Side-chain swaps in a minibinder against a BrnT family toxin

The starting design is a helical minibinder of 94 residues that rests its second and third helices against its target, a bacterial toxin of the BrnT family.

Starting design: NEISEKEYDERLKELKSLGKKAQRLLKELKGYDDQLSEEFKNFAKNASKAVKDILKDVKKKKIKKKDVASVYKDLKLVNIFTILPLFELRKANQ

Target: MDAKLSWNETKRQINLQKHGLDFASAGVVLDSRYRLDIPVVRGAELRTMSMSYAMGFLAVLTVVHTARDASIRIISFRRASREEREAYLVWIENECDEP

Modelled complex:
């Protein structure tokens, strides 16, 4: 991971308790060669939803993040929703259009 | 609303077919042994166990009707992420 990650420590602990995933490990998605990024607007803030299959988890994971000066601010890190996983499948099949 | 028994049986046949394809691909991937990164070795091991467990559950009809679509997507992802390194390994060894 070349870019620095940052987060609110209280939110990191809440996310870890709720989802079992540590913000510090978000690189498994953010550094993935097969990452899908979807822009998300939250009030006046532009966020990015990044999704990738993570081989160590055998699951699609989602990181919501936003740009902050010289860092990537992690807002949430969780398993992808059913809708997100479906969108990822459609996307990755088009990217890897091989039998 | 649950799928019909006929549709459920058809979905199980699809899971079986996709799972057996995953087993063949994972067996091939494991055969590259020392050419695999540790990440791919661990993936091949863990995915093989997951697919084996899924196929056992398909045979015994233990997969809940509500979970059939989710299990199908899991198997598709295993197949895609097994095929990707295989294309590179096959090319490198021709």
């Amino acid at each position: 991971m070349d870019a620095k990650l940052s987060w609110n420590e209280t939110k990191r602990q809440i996310n870890l308790q709720k989802h079992g995933l540590d913000f510090a490990s978000a690189g498994v998605v953010l550094d993935s060669r097969y990452r899908l990024d979807i822009p998300v607007v939250r009030g006046a803030e532009l966020r990015t939803m990044s999704m990738s299959y993570a081989m160590g988890f055998l699951a699609v994971l989602t990181v919501v993040h936003t740009a902050r000066d010289a860092s990537i601010r992690i807002i949430s890190f969780r398993r992808a929703s059913r809708e997100e996983r479906e969108a990822y499948l459609v996307w990755i099949e088009n990217e890897c259009d091989e039998p | 609303n649950e799928i019909s028994e006929k549709e459920y049986d058809e979905r199980l046949k699809e899971l079986k077919s996709l799972g057996k394809k995953a087993q063949r691909l994972l067996k091939e991937l494991k055969g590259y042994d020392d050419q695999l990164s540790e990440e791919f070795k661990n993936f091949a091991k863990n995915a093989s166990k997951a697919v084996k467990d899924i196929l056992k559950d398909v045979k015994k009809k233990k997969i809940k009707k509500k979970d059939v679509a989710s299990v199908y997507k899991d198997l598709k992802l295993v197949n895609i992420f097994t095929i990707l390194p295989l294309f590179e390994l096959r090319k490198a060894n021709q």

All structures and effects on binding described here are computed, and none has been tested by experiment.

The binder's third helix supplies most of the interface. Its Leu77, Ile80, Phe81 and Leu84 cover a largely hydrophobic surface formed by the target's Tyr34, Tyr53, Val60, Tyr88, Leu89, Ile92 and Cys96. Earlier in that helix, binder Ser70 and Asp74 meet target Arg85, while binder Lys73 and Lys76 pair with target Glu86 and Glu93, respectively. From the binder's second helix, Glu39, Phe40 and Phe43 gather around target Met55.

Every swap is made in the binder. Each variant is built on and compared with the template, meaning the best design so far.

1. Is the variant with phenylalanine 43 to tyrosine and lysine 73 to arginine an improvement or a regression? Prediction: Neither; it performs on par, and the starting design remains the template. Tyr43 keeps the target's Met55 and Leu58 but loses its Tyr53, and binder Glu39 leaves target Met55. Arg73 preserves the salt bridge to target Glu86, though it brings positive charge close to target Arg85. Together, these conservative swaps seem tolerated.

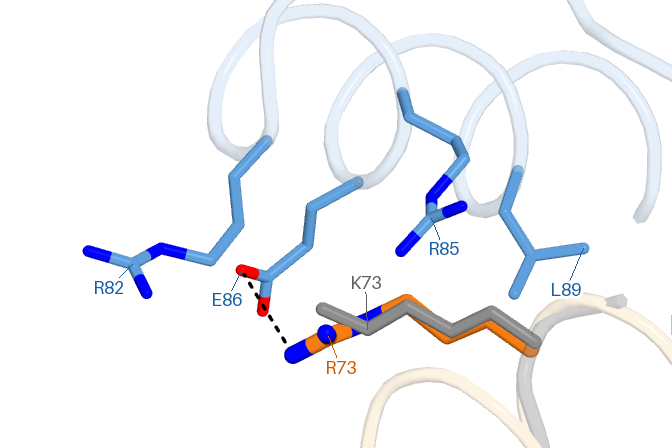
Lysine 73 to arginine beside target Arg82, Arg85, Glu86 and Leu89, with the old side chain gray, the new one orange and target residues blue. Dashes in these pictures mark polar contacts in a single prediction; only those that persist from model to model count as bonds in the text.

2. What happens to binding when the binder carries phenylalanine 43 to tryptophan and leucine 77 to methionine? Prediction: It probably deteriorates sharply. In the template, Leu77 nestles among the target's Tyr53, Val60, Arg85, Tyr88 and Leu89, and Phe43 lies against target Tyr53, Met55 and Leu58. The variant cannot be placed reliably, so its contacts are unknown. A larger ring or a longer, more flexible chain may fit these sites poorly.

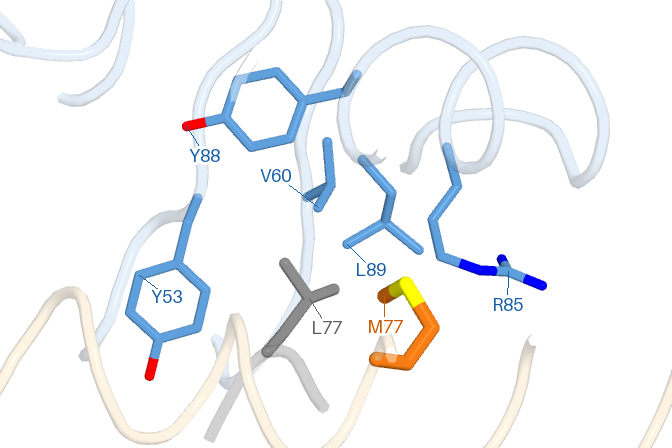
Leucine 77 to methionine among target Tyr53, Val60, Arg85, Tyr88 and Leu89.

3. With phenylalanine 43 to glutamate and leucine 84 to tyrosine, does the binder hold the target more tightly or more loosely? Prediction: Far more loosely. No dependable bound arrangement emerges. Glutamate puts a charge where a ring covered target Met55 and Leu58, which is plausibly costly, while tyrosine may be too bulky for leucine's place beside target Tyr34 and Cys96.

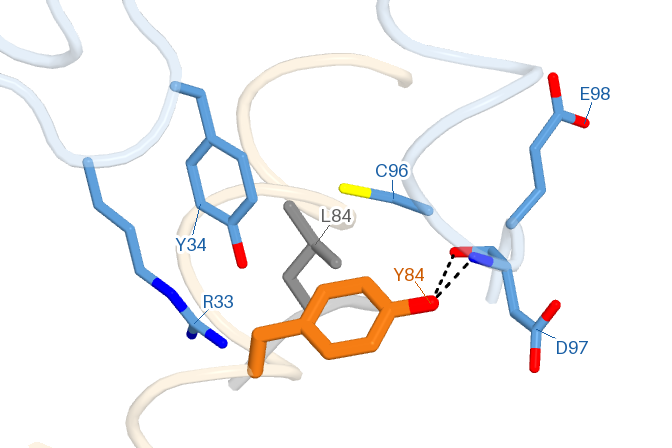
Leucine 84 to tyrosine near target Arg33, Tyr34, Cys96, Asp97 and Glu98.

4. What do phenylalanine 40 to tyrosine and leucine 77 to isoleucine do to affinity? Prediction: They lower it greatly. Tyr40 still leans on target Met55. Ile77, however, retains only the target's Tyr53 and Arg85, giving up its Val60, Tyr88 and Leu89. Isoleucine branches closer to the backbone than leucine, so shape is a likely cause, although the new hydroxyl at position 40 could contribute.

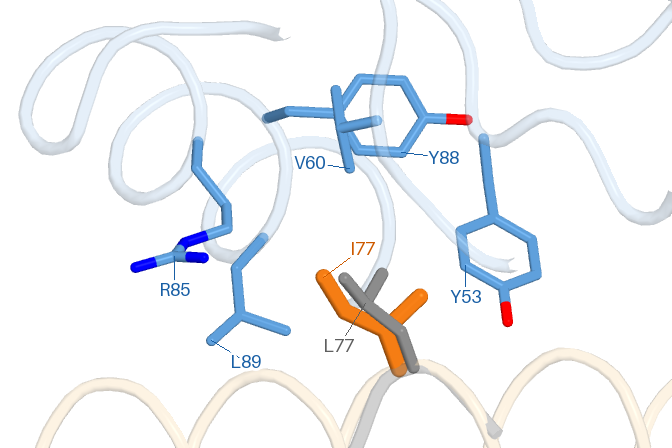
Leucine 77 to isoleucine among target Tyr53, Val60, Arg85, Tyr88 and Leu89.

5. Is serine 70 to leucine with phenylalanine 81 to tyrosine a neutral change? Prediction: No, it is highly detrimental. The variant's position on the target is uncertain, leaving only chemistry to reason from. Leucine's side chain cannot reproduce serine's hydrogen bond to target Arg85, and tyrosine adds a hydroxyl that may be hard to bury among target Tyr34, Tyr53, Tyr88 and Ile92.

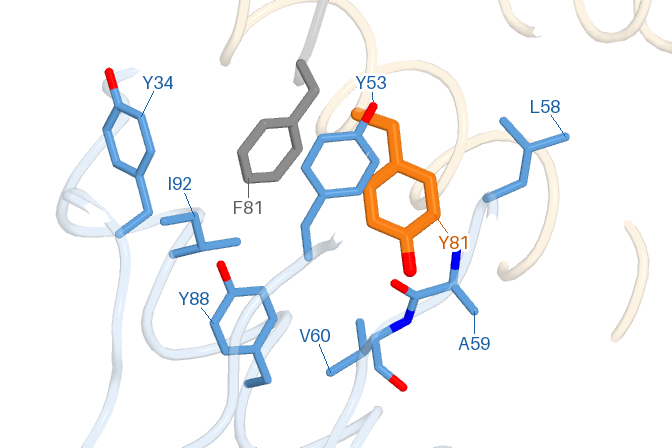
Phenylalanine 81 to tyrosine, with target residues including Tyr34, Tyr53, Tyr88 and Ile92.

6. Is the variant with leucine 77 to tryptophan and valine 78 to tyrosine an improvement over the template? Prediction: No, it is a long step backward. The template's Leu77 is closely surrounded by the target, whereas its Val78 only grazes target Tyr53. Large neighboring rings might hold the helix off the surface, but there is no trustworthy model of the complex to confirm this.

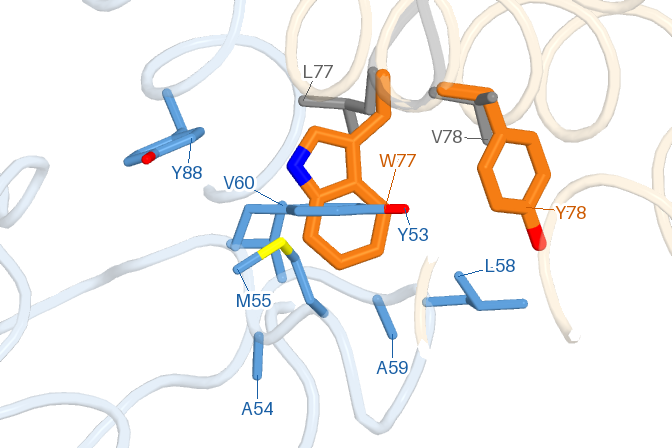
Leucine 77 to tryptophan and valine 78 to tyrosine, overlaid on the template's pose near target Tyr53, Val60 and Tyr88.

7. Do alanine 47 to phenylalanine and serine 70 to glutamate amount to an improvement or a regression? Prediction: A severe regression, with no convincing placement on the target. Ala47 just brushes target Leu58, and a ring may lack room there. Glutamate would seem to suit target Arg85, serine's hydrogen-bond partner, but this pairing cannot reveal its separate effect.

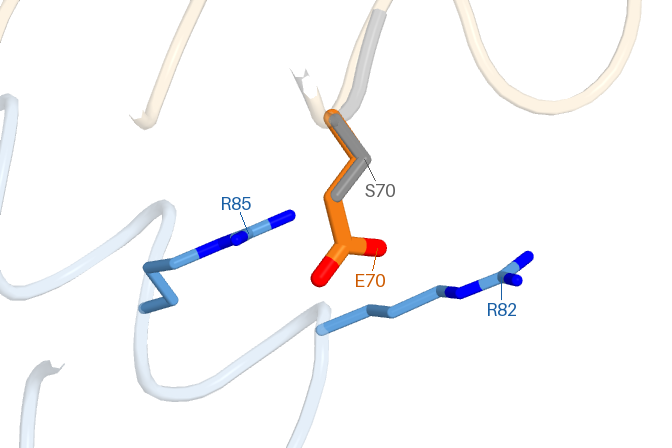
Serine 70 to glutamate, overlaid on the template's pose beside target Arg82 and Arg85.

8. What happens to binding with phenylalanine 40 to tryptophan and phenylalanine 81 to arginine? Prediction: It probably falls steeply. The new contacts cannot be read with confidence. Arginine brings a charge to the site where Phe81 lay among the target's tyrosines and Ile92, likely at a cost in lost hydration. Tryptophan may also crowd target Met55.

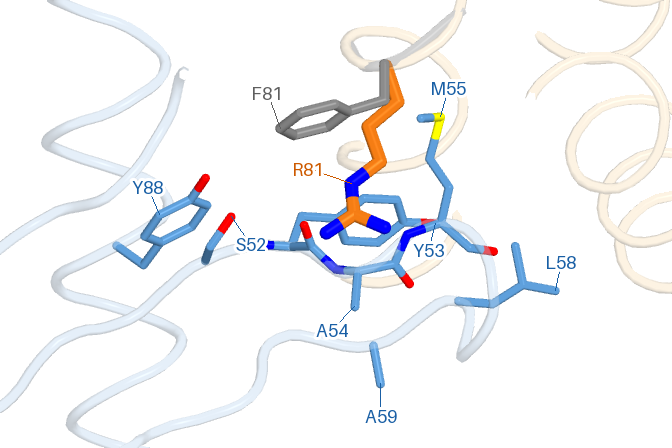
Phenylalanine 81 to arginine, superimposed on the template's pose near target Tyr53, Met55, Leu58 and Tyr88.

9. Does the variant with aspartate 74 to tyrosine and leucine 77 to isoleucine bind more tightly or more loosely? Prediction: Much more loosely, and where it sits is unclear. Replacing Asp74 removes a salt bridge to target Arg85, and isoleucine may again fill leucine's site incompletely, as in variant 4. Either swap could account for the decline.

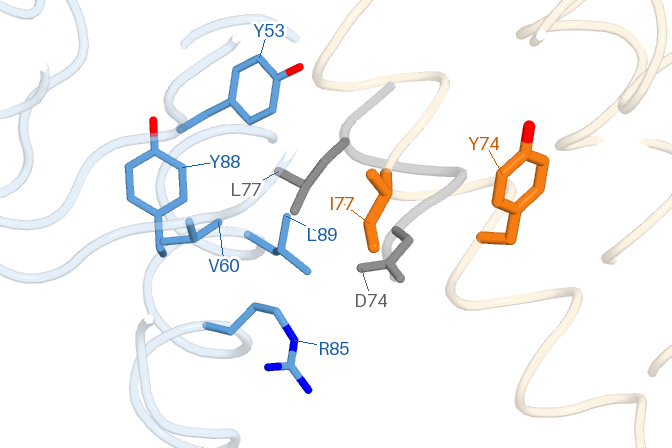
Leucine 77 to isoleucine and aspartate 74 to tyrosine, with target Tyr53, Val60, Arg85, Tyr88 and Leu89.

10. What do phenylalanine 40 to valine and phenylalanine 81 to glycine do to affinity? Prediction: They reduce it drastically, leaving no well-defined complex. Valine offers less surface to target Met55, and glycine removes the entire side chain that met target Tyr34, Tyr53, Tyr88 and Ile92. Both also favor helices less than phenylalanine does, so packing and helix stability may suffer together.

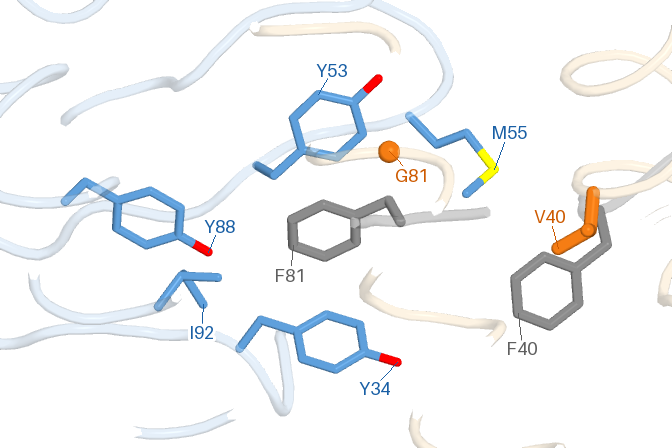
Phenylalanine 81 to glycine and phenylalanine 40 to valine, with target Tyr34, Tyr53, Met55, Tyr88 and Ile92.

11. Is serine 70 to aspartate with leucine 84 to isoleucine neutral for binding? Prediction: No, it is beneficial, and this variant becomes the template. Where serine offered a hydrogen bond to target Arg85, Asp70 forms salt bridges with target Arg82 and Arg85, along with packing and a backbone hydrogen bond to the latter. Ile84 keeps leucine's partners, target Tyr34 and Cys96. Charge pairing is the likelier explanation, though neither swap is tested alone.

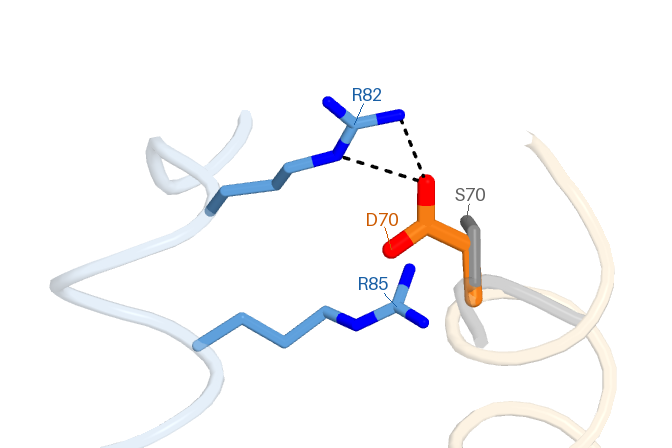
Serine 70 to aspartate beside target Arg82 and Arg85.

12. Does the variant with aspartate 74 to proline and phenylalanine 81 to leucine improve on the new template? Prediction: No, it falls far behind, and its bound position is unresolved. Proline gives up the salt bridge to target Arg85 and tends to disrupt a helix. Leucine stays hydrophobic but may not match the ring's reach toward target Tyr34, Tyr53 and Ile92.

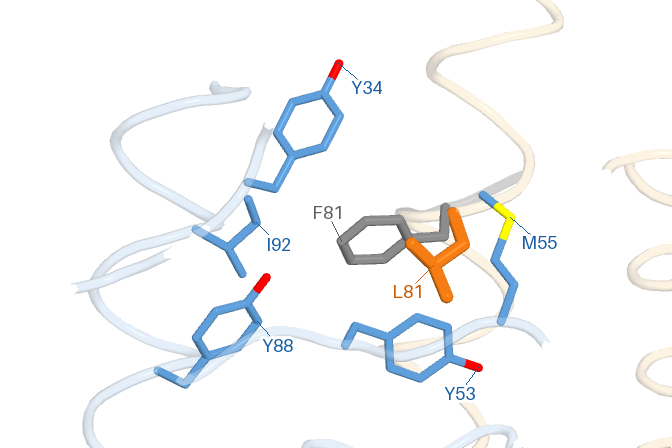
Phenylalanine 81 to leucine, overlaid on the template's pose among target Tyr34, Tyr53, Met55, Tyr88 and Ile92.

13. Is aspartate 70 to serine with phenylalanine 81 to methionine an improvement or a regression? Prediction: A large regression. Ser70 trades the salt bridges to target Arg82 and Arg85 for a hydrogen bond to the latter. Met81 touches target Tyr53 and Met55 but loses target Tyr34 and Ile92. The charged and hydrophobic parts of the interface both appear weakened.

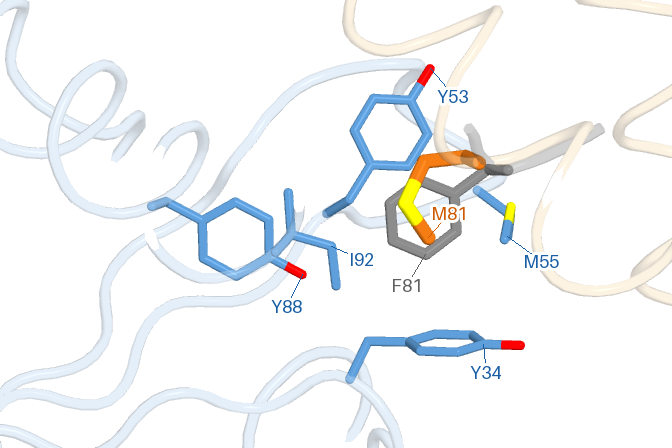
Phenylalanine 81 to methionine among target Tyr34, Tyr53, Met55, Tyr88 and Ile92.

14. What happens to binding when the binder carries alanine 50 to phenylalanine and phenylalanine 87 to threonine? Prediction: It probably improves, and both swaps enter the template. On the second helix, Ala50 scarcely reaches target Leu58, whereas Phe50 rests against that strand residue. Position 87 has no lasting target contact before or after. Added hydrophobic packing is a reasonable inference, but an indirect benefit from threonine remains possible.

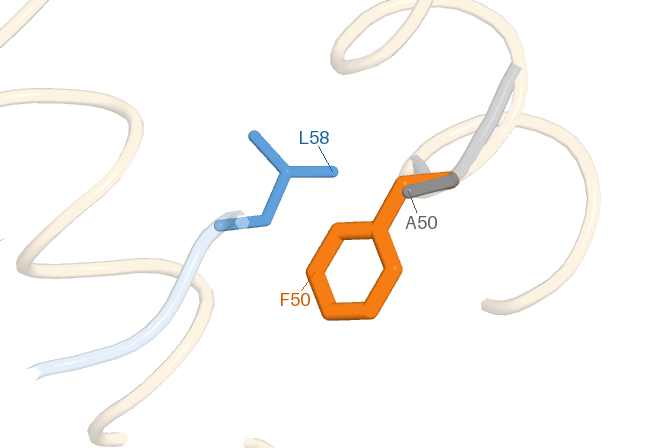
Alanine 50 to phenylalanine beside target Leu58.

15. With phenylalanine 43 to methionine and aspartate 70 to tryptophan, is binding tighter or looser? Prediction: Far looser. Met43 touches target Met55 and Gly56 but lets go of target Tyr53 and Leu58, and binder Glu39 slips off target Met55. Trp70 lies against target Arg82 and Arg85 without pairing with their charges, which may be a poor substitute for salt bridges.

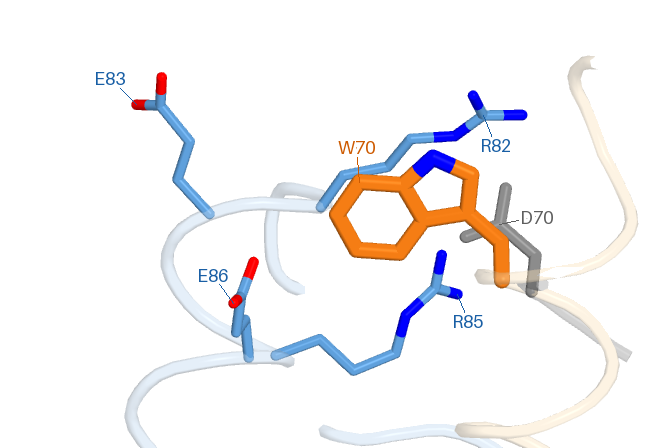
Aspartate 70 to tryptophan near target Arg82, Glu83, Arg85 and Glu86.

16. What do alanine 47 to tryptophan and phenylalanine 50 to alanine do to affinity? Prediction: They lower it sharply, and no credible binding arrangement results. Alanine removes the ring that covered target Leu58. Position 47 lies near the same leucine, but as with variant 7, it may have too little space for an aromatic side chain.

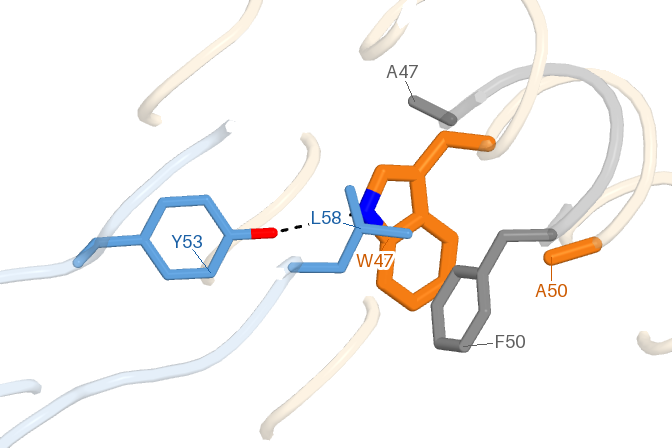
Alanine 47 to tryptophan and phenylalanine 50 to alanine, superimposed on the template's pose beside target Tyr53 and Leu58.

17. Is phenylalanine 40 to leucine with lysine 73 to isoleucine a neutral change? Prediction: No, it helps, and both swaps are carried forward. Leu40 maintains the contact with target Met55. Ile73 gives up the salt bridge to target Glu86, keeps target Leu89 and settles against target Arg85. Elsewhere, binder Lys66 gains a backbone hydrogen bond to target Arg82, and binder Phe81 reaches target Met55. A closer overall fit may outweigh the lost charge pair, with either swap potentially responsible.

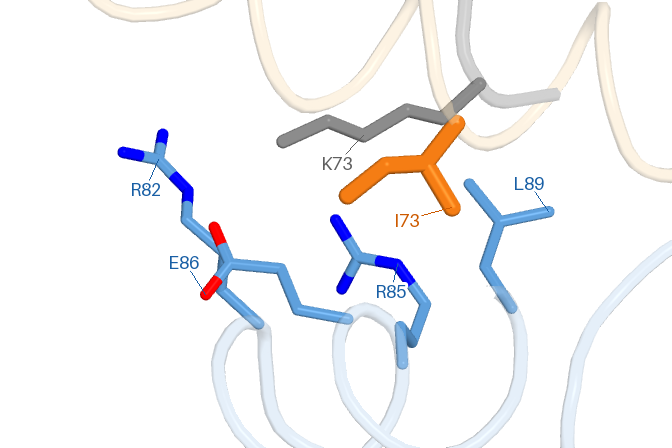
Lysine 73 to isoleucine near target Arg82, Arg85, Glu86 and Leu89.

18. Is the variant with glycine 31 to lysine and tyrosine 72 to arginine an improvement over the template? Prediction: No, it is on par, and neither swap is kept. Position 31 lies on the first helix and position 72 on the third. Neither engages the target consistently with its old or new residue, which probably explains why the added charges matter so little.

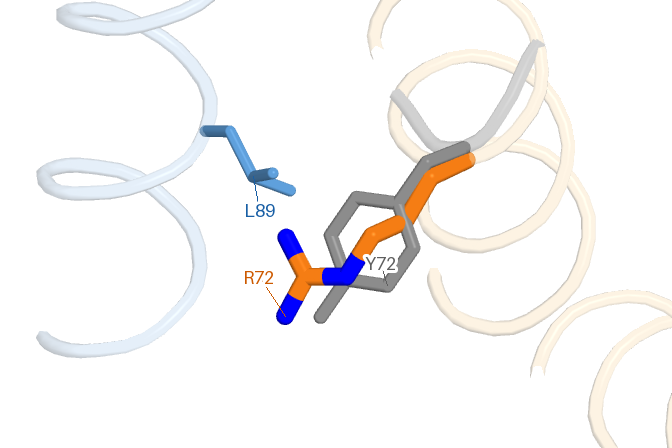
Tyrosine 72 to arginine, shown with target Leu89.

19. Do lysine 76 to arginine and valine 78 to isoleucine make an improvement or a regression? Prediction: Neither; binding stays about level and the template is unchanged. Arg76 reproduces lysine's packing against target Leu89 and its salt bridge to target Glu93, while Ile78, like valine, only skims target Tyr53. Binder Phe50 loses its contact with target Leu58, and the contacts do not explain why this costs so little.

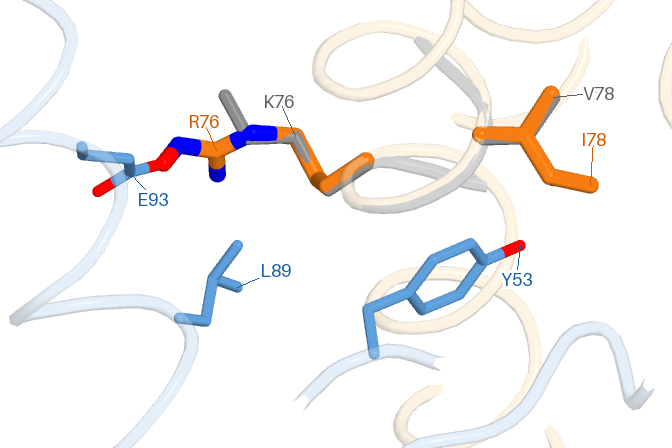
Lysine 76 to arginine and valine 78 to isoleucine, with target Tyr53, Leu89 and Glu93.

The best design overall is variant 17, which is predicted to bind far better than the start and has a confidently modeled interface. It carries phenylalanine 40 to leucine, alanine 50 to phenylalanine, serine 70 to aspartate, lysine 73 to isoleucine, leucine 84 to isoleucine and phenylalanine 87 to threonine.

Final design: NEISEKEYDERLKELKSLGKKAQRLLKELKGYDDQLSEELKNFAKNASKFVKDILKDVKKKKIKKKDVADVYIDLKLVNIFTIIPLTELRKANQ

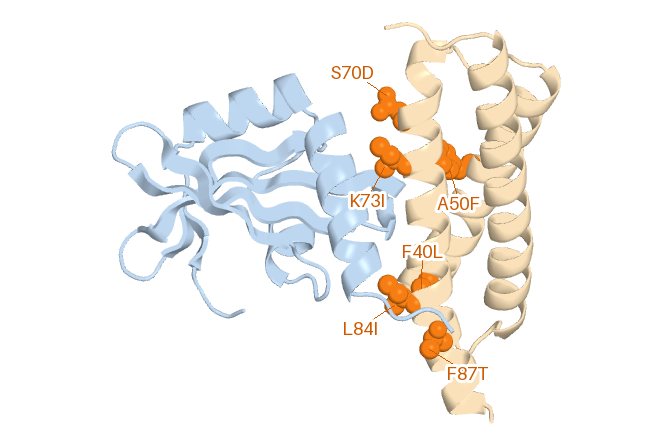
The whole final complex, with the target pale blue, the binder pale orange and the side chains that differ from the start as orange spheres.

What, then, does this target want from a binder? Because the swaps come in pairs, preferences at single positions are inferences. The predictions favor a closely fitted hydrophobic face on the third helix. Binder Leu77 lies against target Tyr53, Tyr88 and Leu89, and binder Phe81 against target Tyr34, Tyr53, Met55, Tyr88 and Ile92, with binder Ile80 and Ile84 extending the surface. On the second helix, they favor leucine at 40 and phenylalanine at 43 and 50 to cover target Met55 and Leu58.

Around that core, the predictions favor aspartate at binder position 70 for target Arg82 and Arg85, and lysine or arginine at 76 for target Glu93. Not every salt bridge appears necessary, since the best design has a nonpolar isoleucine at 73.

The predictions argue most consistently against replacing binder Leu77 or Phe81, as every variant that does so fares far worse, even with a similar side chain. They also disfavor variants with a large ring at 47, with tryptophan, methionine or glutamate at 43, or with the aspartate removed from 70 or 74.